Student: The target is a VCBS repeat-containing protein from Nocardia: MVDPKELPAGPSAETVVAVGGWSARYARVLAIAGNGQHAFALVDTNGDGVEVDIDELFRDHDGRWLPGMSSGAGGSLVPAGHDAVCSVGYGEDWDGLRYAYGRGDRPGPGQVRVGGQRIAVTVEESGWWVWVRP

The starting antibody Fv, with each chain numbered sequentially, is: VH: QVQLQQSDAELVKPGASVKISCKASGYTFTDYSIHWAKQKPEQGLEWIGYIVTIYGTAKYNEKFKGKATLTADKSSSTAYMQLNSLTSEDSAVYFCKRSVPDHWGQGTTLTVSS VL: DIQMTQSPASLSVSVGETVTITCRASENIGKFLAWYQQKQGKSPQLLVYAASILMDGVPSRFSGSGSGTQYSLKINSLQSEDFGSYYCQHYYNKTITFGGGTRLEIK

In silico complex, binder last:
């Protein structure tokens, strides 16, 4: 018997763009991570590689993704040139839910230290990763 | 029934400090931050900042850094805003509200008079 | 800072009319915009979240629209309880700015 509450951990890139109200033509989602109820995405809102946001989405009880917070993606967009996987920035939503984001040399699983804590991340094809506290 | 009950109106002298309270009931206090706003007659609403109630950490609009100090007491489910070095420009109604913003307190009128 | 330009500043209308209030943001804020109603002497109340999502209990004669830099609140078939002040507010980039407000008065 299938649990009807089993839903994807995070939204699609298309959903991130639509929910945030960004351009379907130009906006580019660099990375997404979700924990089932909340998700964070790095969004290049106009496709120019300069204006990048960290956007939160949350899931209502019907399973639909709704917009949460939006923040400028602080820190540098400088390419990683030291560790294979590195943190670029971190923060929390309006209510204290923690997130982080960064770079990696190649797509796939990796580990990185953020604020003295070792976390597991998945570097996406963009070379970026996002993490949300489970 | 969610409620945010604010402390009574204050009449204070210039140079004094005041501490306005915002007592939450009807929900889990630590699940949501508390935001504060200022409203002067004819000037609309200004956001002051918010306190992340689970951690007790505050974030401020730059305009209000040094003027306002936000704190929270988890044991009493109460958020506080202290305003320092009061001048007539601080005379306003001050509101607290729960994050993302569903519920507002009733407002606290502050009058700073010589 | 993101500037919010709200218009009109005041509006005198009769019950039954349709009203549109607009807000313009100085830069793209996506759908990170809210609308509030404030009756004289009362706290603001959230009407619209995420530019177009009506809060529970808000009559369907209210609607919000827009994205990018242009936003509107429309009130169809205005009722006597709808008079008061209206504010737009962005919450983009973890900052909050309110529009200057619109006072909606009975004609």
């Amino acid at each position: 018997m299938v649990d009807p509450k089993e839903l994807p951990a995070g939204p699609s890139a298309e959903t991130v763009v639509a929910v945030g109200g960004w351009s379907a033509r130009y906006a580019r989602v660099l990375a997404i991570a979700g924990n089932g109820q909340h998700a964070f995405a790095l969004v290049d809102t106009n496709g120019d590689g300069v204006e990048v946001d960290i956007d939160e989405l949350f899931r209502d009880h019907d399973g639909r993704w709704l917009p949460g917070m939006s923040s400028g993606a602080g820190g540098s967009l400088v390419p990683a040139g030291h560790d294979a996987v590195c943190s670029v920035g971190y923060g929390e939503d309006w209510d204290g839910l923690r997130y982080a984001y960064g770079r990696g040399d190649r797509p796939g699983p990796g580990q990185v230290r953020v604020g003295g804590q070792r976390i597991a991340v998945t570097v996406e094809e963009s070379g970026w990763w996002v993490w949300v506290r489970p | 029934q969610v409620q945010l009950q604010q402390s009574d109106a204050e009449l204070v002298k210039p140079g004094a400090s005041v501490k306005i309270s915002c007592k939450a009931s009807g929900y889990t206090f630590t699940d949501y931050s508390i935001h504060w706003a200022k409203q002067k007659p004819e000037q609309g609403l200004e956001w002051i900042g918010y306190i992340v109630t689970i951690y007790g950490t505050a974030k401020y609009n730059e305009k209000f850094k040094g003027k306002a100090t936000l704190t929270a007491d988890k044991s009493s489910s109460t958020a506080y805003m202290q305003l320092n070095s009061l001048t007539s420009e601080d005379s306003a109604v001050y509101f607290c509200k729960r994050s993302v913003p569903d519920h507002w307190g009733q407002g606290t009128t502050l009058t700073v008079s010589s | 800072d993101i500037q919010m330009t709200q218009s009109p500043a005041s509006l005198s209308v009769s019950v039954g009319e349709t009203v549109t209030i607009t807000c313009r943001a100085s830069e793209n804020i996506g759908k990170f915009l809210a609308w509030y109603q404030q009756k004289q002497g009362k706290s603001p109340q959230l009407l619209v979240y995420a530019a177009s999502i009506l809060m529970d209990g808000v009559p369907s004669r209210f609607s919000g629209s827009g994205s990018g830099t242009q936003y509107s609140l429309k009130i169809n078939s205005l009722q006597s309880e709808d008079f008061g002040s209206y504010y737009c507010q962005h919450y983009y980039n973890k900052t909050i700015t309110f529009g200057g407000g619109t006072r909606l008065e009975i004609k």

Tutor: All structures and changes in binding here are computed predictions, unconfirmed by measurement.

Student: Is the light F32N design predicted to bind less well than the start?

Tutor: No; better binding is predicted, and it becomes the running best. Light Phe32, in CDR-L1, lies against target Gly20, Trp22, Pro67 and Ser70, while asparagine only grazes Gly68 and Ser70. Light Lys31 loses its hold on target Gly20, but new contacts appear, including light Ile53 against target Pro67. The gain may come from this resettling.

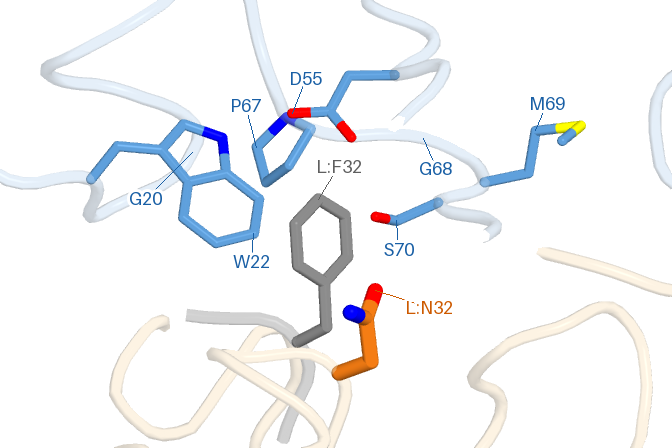
Light F32N, with the old side chain gray, the new one orange and target residues, including Trp22, Pro67 and Ser70, blue. Each close-up shows one of several predicted models, with close polar atoms joined by dashes; the discussion ignores those that don't recur across predictions.

Student: What's the effect of heavy T57N on binding?

Tutor: Negative, and predicted to be strongly so. Neither side chain at this CDR-H2 position keeps a steady contact. The pose shifts and heavy Tyr55 loses a hydrogen bond to the target Gly96 backbone, but the local contacts don't explain why.

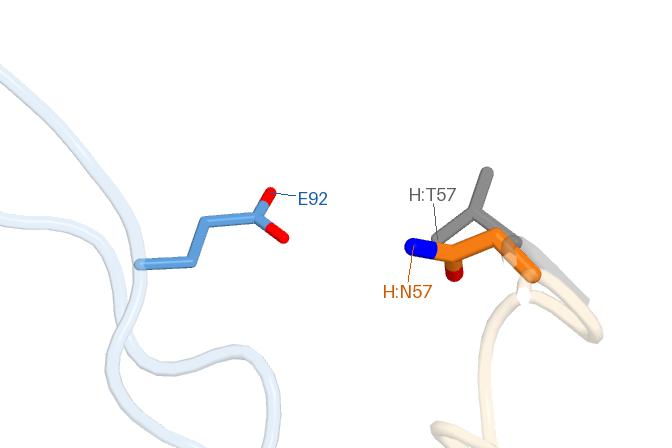
Heavy T57N with target Glu92.

Student: How does light Y49D look for binding?

Tutor: Poor; predicted binding deteriorates sharply. This framework tyrosine brushes target Phe58 and Pro67. Aspartate forms a salt bridge with target Arg133, but in a different pose, suggesting that a charge suits the original nonpolar patch badly.

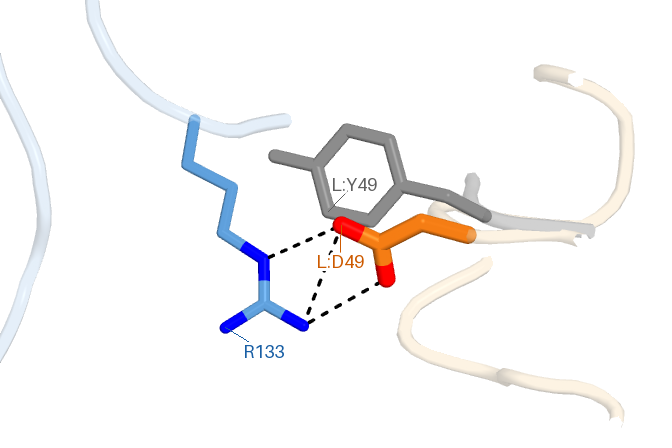
Light Y49D with target Arg133, the old binder laid onto the new pose.

Student: Claim: light Y92S and the running best are predicted to bind about equally. True or false?

Tutor: False; the variant is predicted to bind far worse. Light Tyr92, in CDR-L3, hydrogen-bonds to target Asp53 and the Gly72 backbone and rests on Ser70 and Ser71. Serine seems too short to keep these contacts, and neighbouring light Asn93 loses its hydrogen bonds to the same stretch.

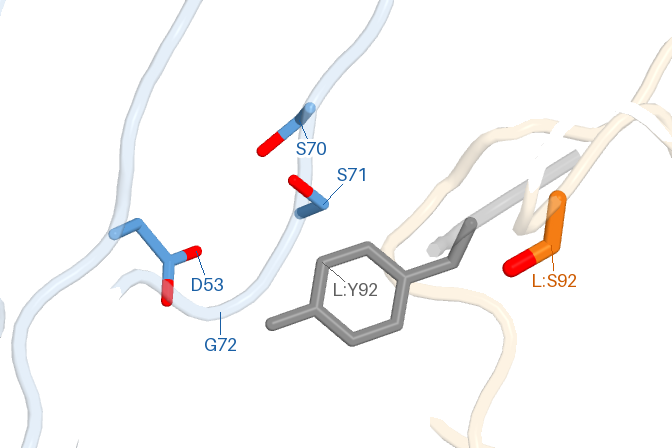
Light Y92S with target Asp53, Ser70, Ser71 and Gly72.

Student: Would light Y92F be expected to bind less well than the running best?

Tutor: Yes, much weaker binding is predicted. The ring still meets target Ser70 and Ser71, but the hydrogen bonds to Asp53 and Gly72 vanish. Since only the hydroxyl is removed, those bonds probably matter greatly.

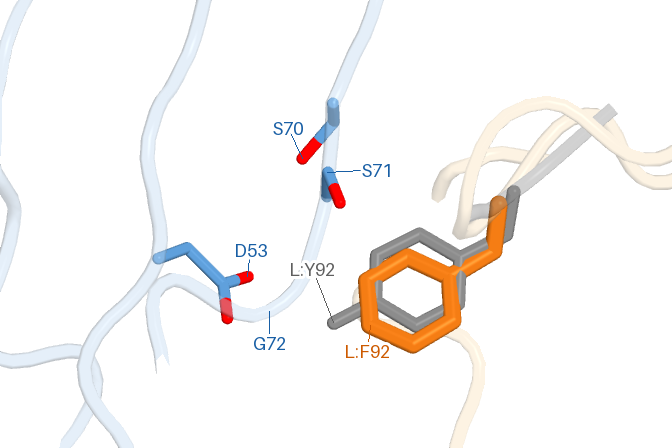
Light Y92F with target Asp53, Ser70, Ser71 and Gly72.

Student: What's the effect of light Y91F + Y92M?

Tutor: Negative, with a large predicted loss. Light Tyr91 only skims target Gly68 and Trp94, whereas light Tyr92 supplies hydrogen bonds that methionine cannot replace. That makes Y92M the likelier culprit, but the variant cannot be placed reliably, so its contacts are unknown.

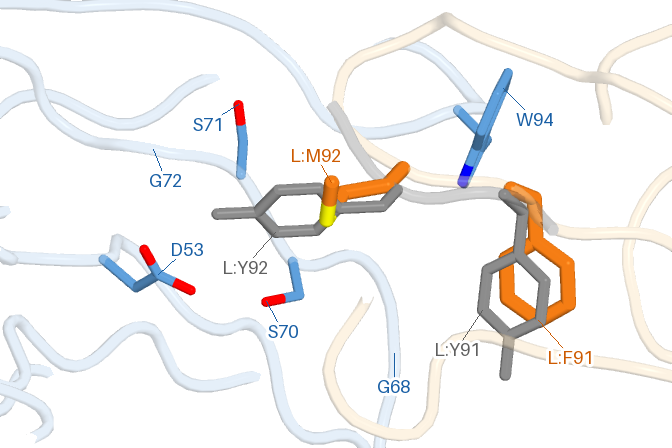
Light Y91F + Y92M laid onto the earlier pose, with target Asp53, Ser70 and Trp94.

Student: How does heavy T57N + heavy V100Y + light N32F look?

Tutor: Promising: predicted binding improves, making this the running best. In CDR-H3, heavy Tyr100 reaches target Phe58 and Leu66, nonpolar partners for a ring, where valine has no lasting contact. Heavy Asn57 now hydrogen-bonds to target Glu92, and the restored light Phe32 covers target Gly20, Trp22, Pro67, Met69 and Ser70. The earlier single mutations favor neither of those two residues, so heavy Tyr100 is a plausible contributor, but no design isolates it.

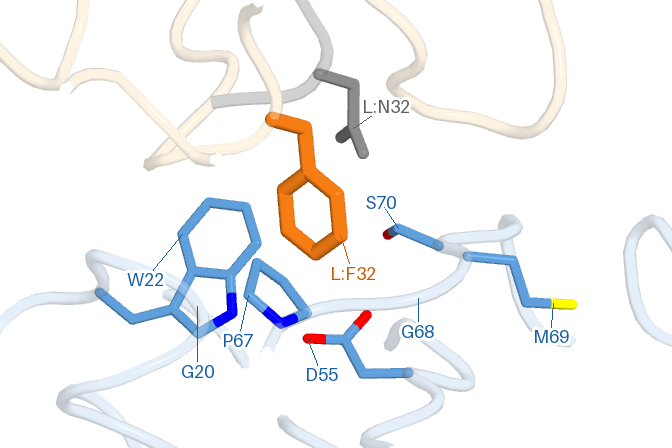
Light N32F with target Gly20, Trp22, Pro67, Met69 and Ser70.

Student: True or false: light K31R and the running best are expected to bind about equally?

Tutor: True, about equally in the prediction, so it isn't kept. Both residues sit against target Gly20 and Gly21 and bond to Gly20 backbone to backbone, which requires no particular side chain.

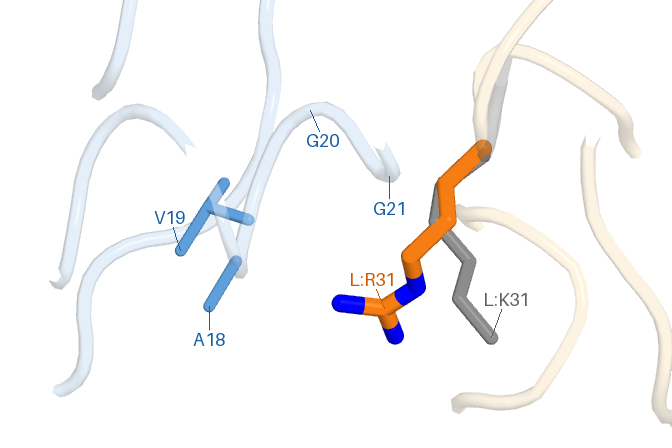
Light K31R with target Ala18 through Gly21.

Student: Is weaker binding predicted for heavy V52Q + light F32Q + light Y91S?

Tutor: Yes, far weaker binding is predicted. Heavy Val52 and light Tyr91 make only glancing contacts, including with target Trp94, while light Phe32 fills the patch by target Trp22 and Pro67. Trading them for polar side chains may cost packing, but no dependable pose emerges to show it.

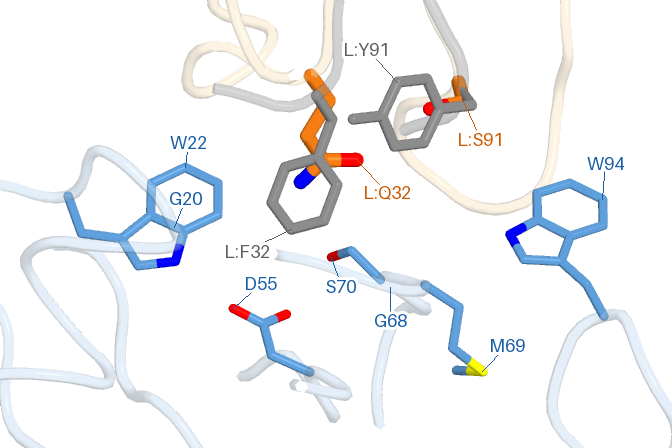
Light F32Q + Y91S laid onto the earlier pose, with target Trp22, Ser70 and Trp94.

Student: What's the effect of heavy S33Y + light I29L + light F32Q?

Tutor: Negative; predicted binding falls steeply, and the new contacts are uncertain. Heavy Ser33, in CDR-H1, hydrogen-bonds to target Asp95 and the Trp94 backbone, where tyrosine may be too bulky. Light Ile29 scarcely reaches target Trp22, and the light Phe32 ring is lost again. The blame can't be divided.

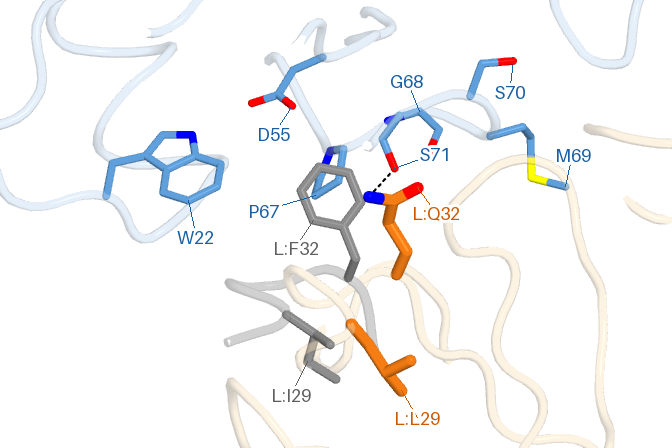
Light I29L + F32Q with target Trp22, Pro67 and Ser70.

Student: How does light K31R + Y91F look?

Tutor: Promising: modelled binding improves, and both mutations join the running best. Light Arg31 keeps the contacts with target Gly20 and Gly21, and light Phe91, like tyrosine, just grazes target Pro67, Gly68 and Trp94. Since K31R alone is neutral, Y91F probably helps, by itself or with the arginine, though the contacts don't reveal how.

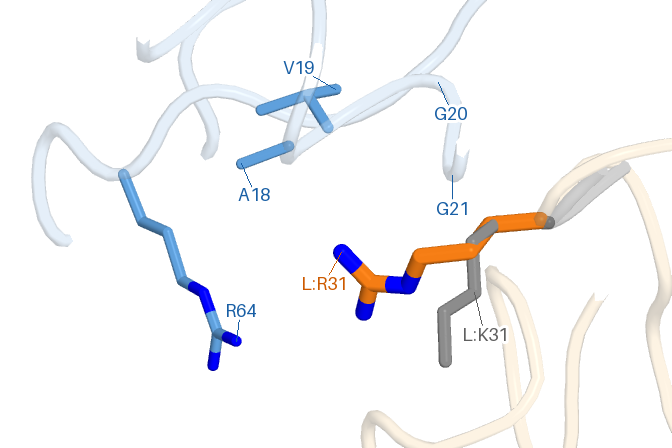
Light K31R with target Gly20, Gly21 and Arg64.

Student: Claim: heavy S33A + light F91Y is predicted to bind about as well as the running best. True or false?

Tutor: False; it is expected to bind worse. Heavy Ala33 keeps its backbone bond to target Asp95 but loses serine's side-chain bonds to Asp95 and the Trp94 backbone. Light residue 91 stays in faint contact, yet its reversal undoes a likely gain, so either mutation could contribute.

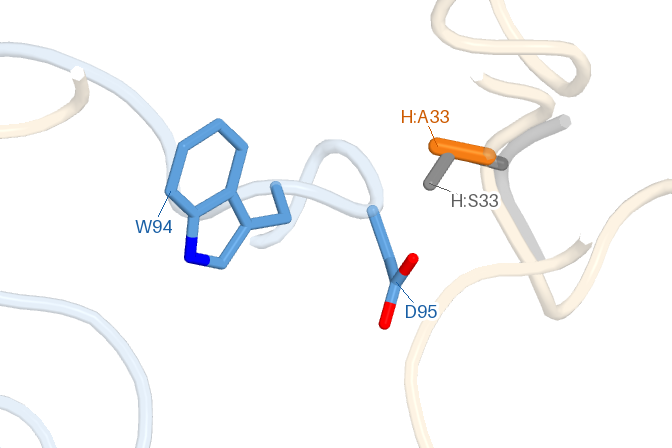
Heavy S33A with target Trp94 and Asp95.

Student: Would heavy Y55T be expected to bind less well than the running best?

Tutor: No, comparable binding is predicted, and the running best stands. Heavy Tyr55, in CDR-H2, leans on target Gly96 and Arg98 and hydrogen-bonds to Arg133. Threonine merely brushes target Glu92, so those contacts appear dispensable.

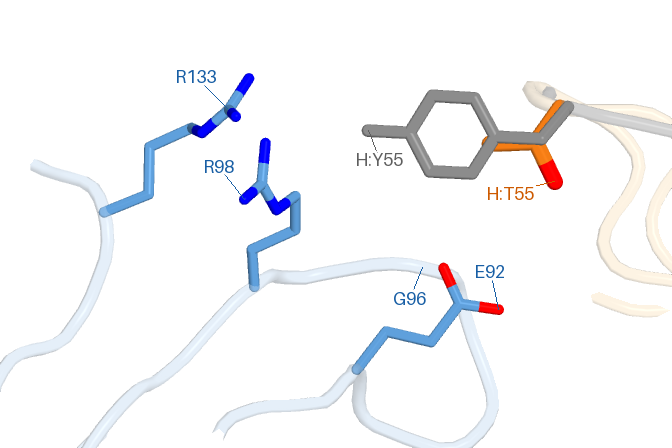
Heavy Y55T with target Glu92, Gly96, Arg98 and Arg133.

Student: What does heavy Y50W + light I53W + light D56Y do to binding?

Tutor: Neutral, by prediction, so none is carried forward. Heavy Trp50 keeps tyrosine's packing against target Trp94 and adds a hydrogen bond to its backbone. In CDR-L2, light Trp53 extends isoleucine's contact with target Arg64 to Leu66, while light Tyr56 loses aspartate's bond to target His61. Gains and losses may cancel, or each may be small.

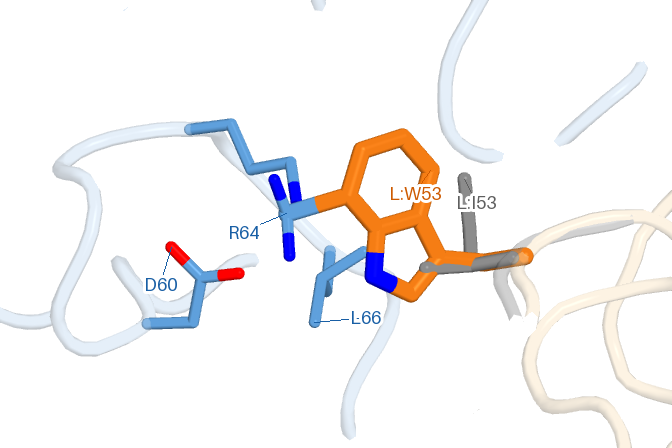
Light I53W with target Asp60, Arg64 and Leu66.

Student: How does heavy Y55E look?

Tutor: Unremarkable, with predicted binding about unchanged, and it isn't kept. Glutamate trades tyrosine's contacts for a salt bridge with target Arg98, but sits near the like-charged target Glu92. These may offset each other, though the threonine result suggests the position is simply tolerant.

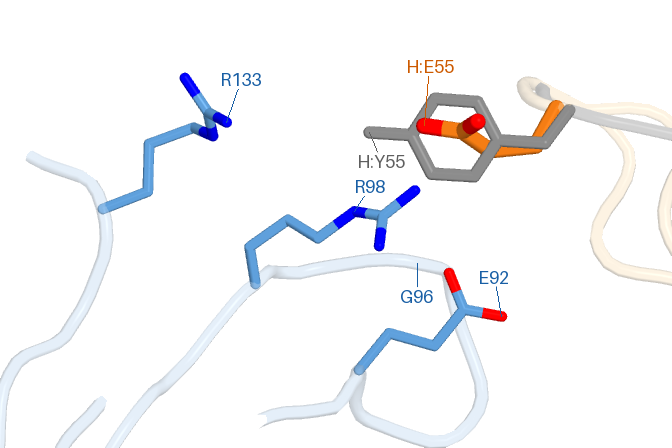
Heavy Y55E with target Glu92, Gly96, Arg98 and Arg133.

Student: Which design is best overall?

Tutor: The one with heavy T57N + V100Y and light K31R + Y91F, predicted to bind far better than the start, with a confidently modelled interface: VH: QVQLQQSDAELVKPGASVKISCKASGYTFTDYSIHWAKQKPEQGLEWIGYIVTIYGNAKYNEKFKGKATLTADKSSSTAYMQLNSLTSEDSAVYFCKRSYPDHWGQGTTLTVSS VL: DIQMTQSPASLSVSVGETVTITCRASENIGRFLAWYQQKQGKSPQLLVYAASILMDGVPSRFSGSGSGTQYSLKINSLQSEDFGSYYCQHFYNKTITFGGGTRLEIK

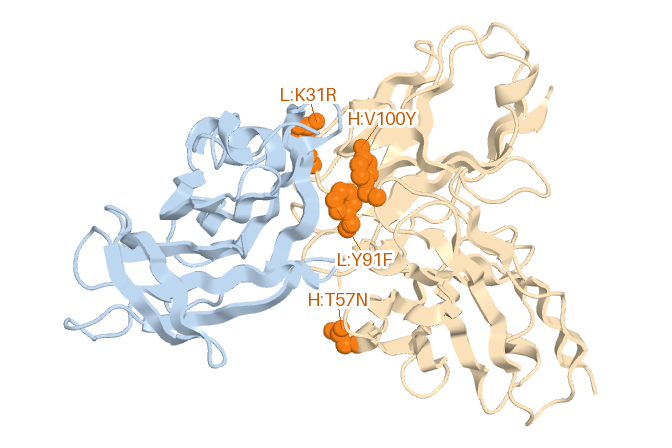
The whole final complex, with the target pale blue, the binder pale orange and side chains that differ from the start as orange spheres.

Student: What does this target want from a binder?

Tutor: The predictions favor tyrosine at light 92, its hydroxyl reaching target Asp53, while light Asn93 and Lys94 pair with the target Ser70 backbone. They favor a small hydrogen-bonding residue at heavy 33, joining heavy Ser99 at target Asp95, with heavy His35, an aromatic heavy 50 and light Ile96 around target Trp94.

Rings at light 49 and heavy 100 appear to suit the target's nonpolar Phe58 and Leu66, and phenylalanine seems preferable at light 91. Context matters elsewhere: light 32 works as asparagine or phenylalanine in different backgrounds, and heavy Asn57 is favored only in combination. Heavy 55 is tolerant, and light 31 takes lysine or arginine.

The predictions argue against removing the light Tyr92 hydroxyl or putting aspartate at light 49. Less certainly, since the evidence comes from combined mutations, they also disfavor glutamine at light 32 and replacing heavy Ser33.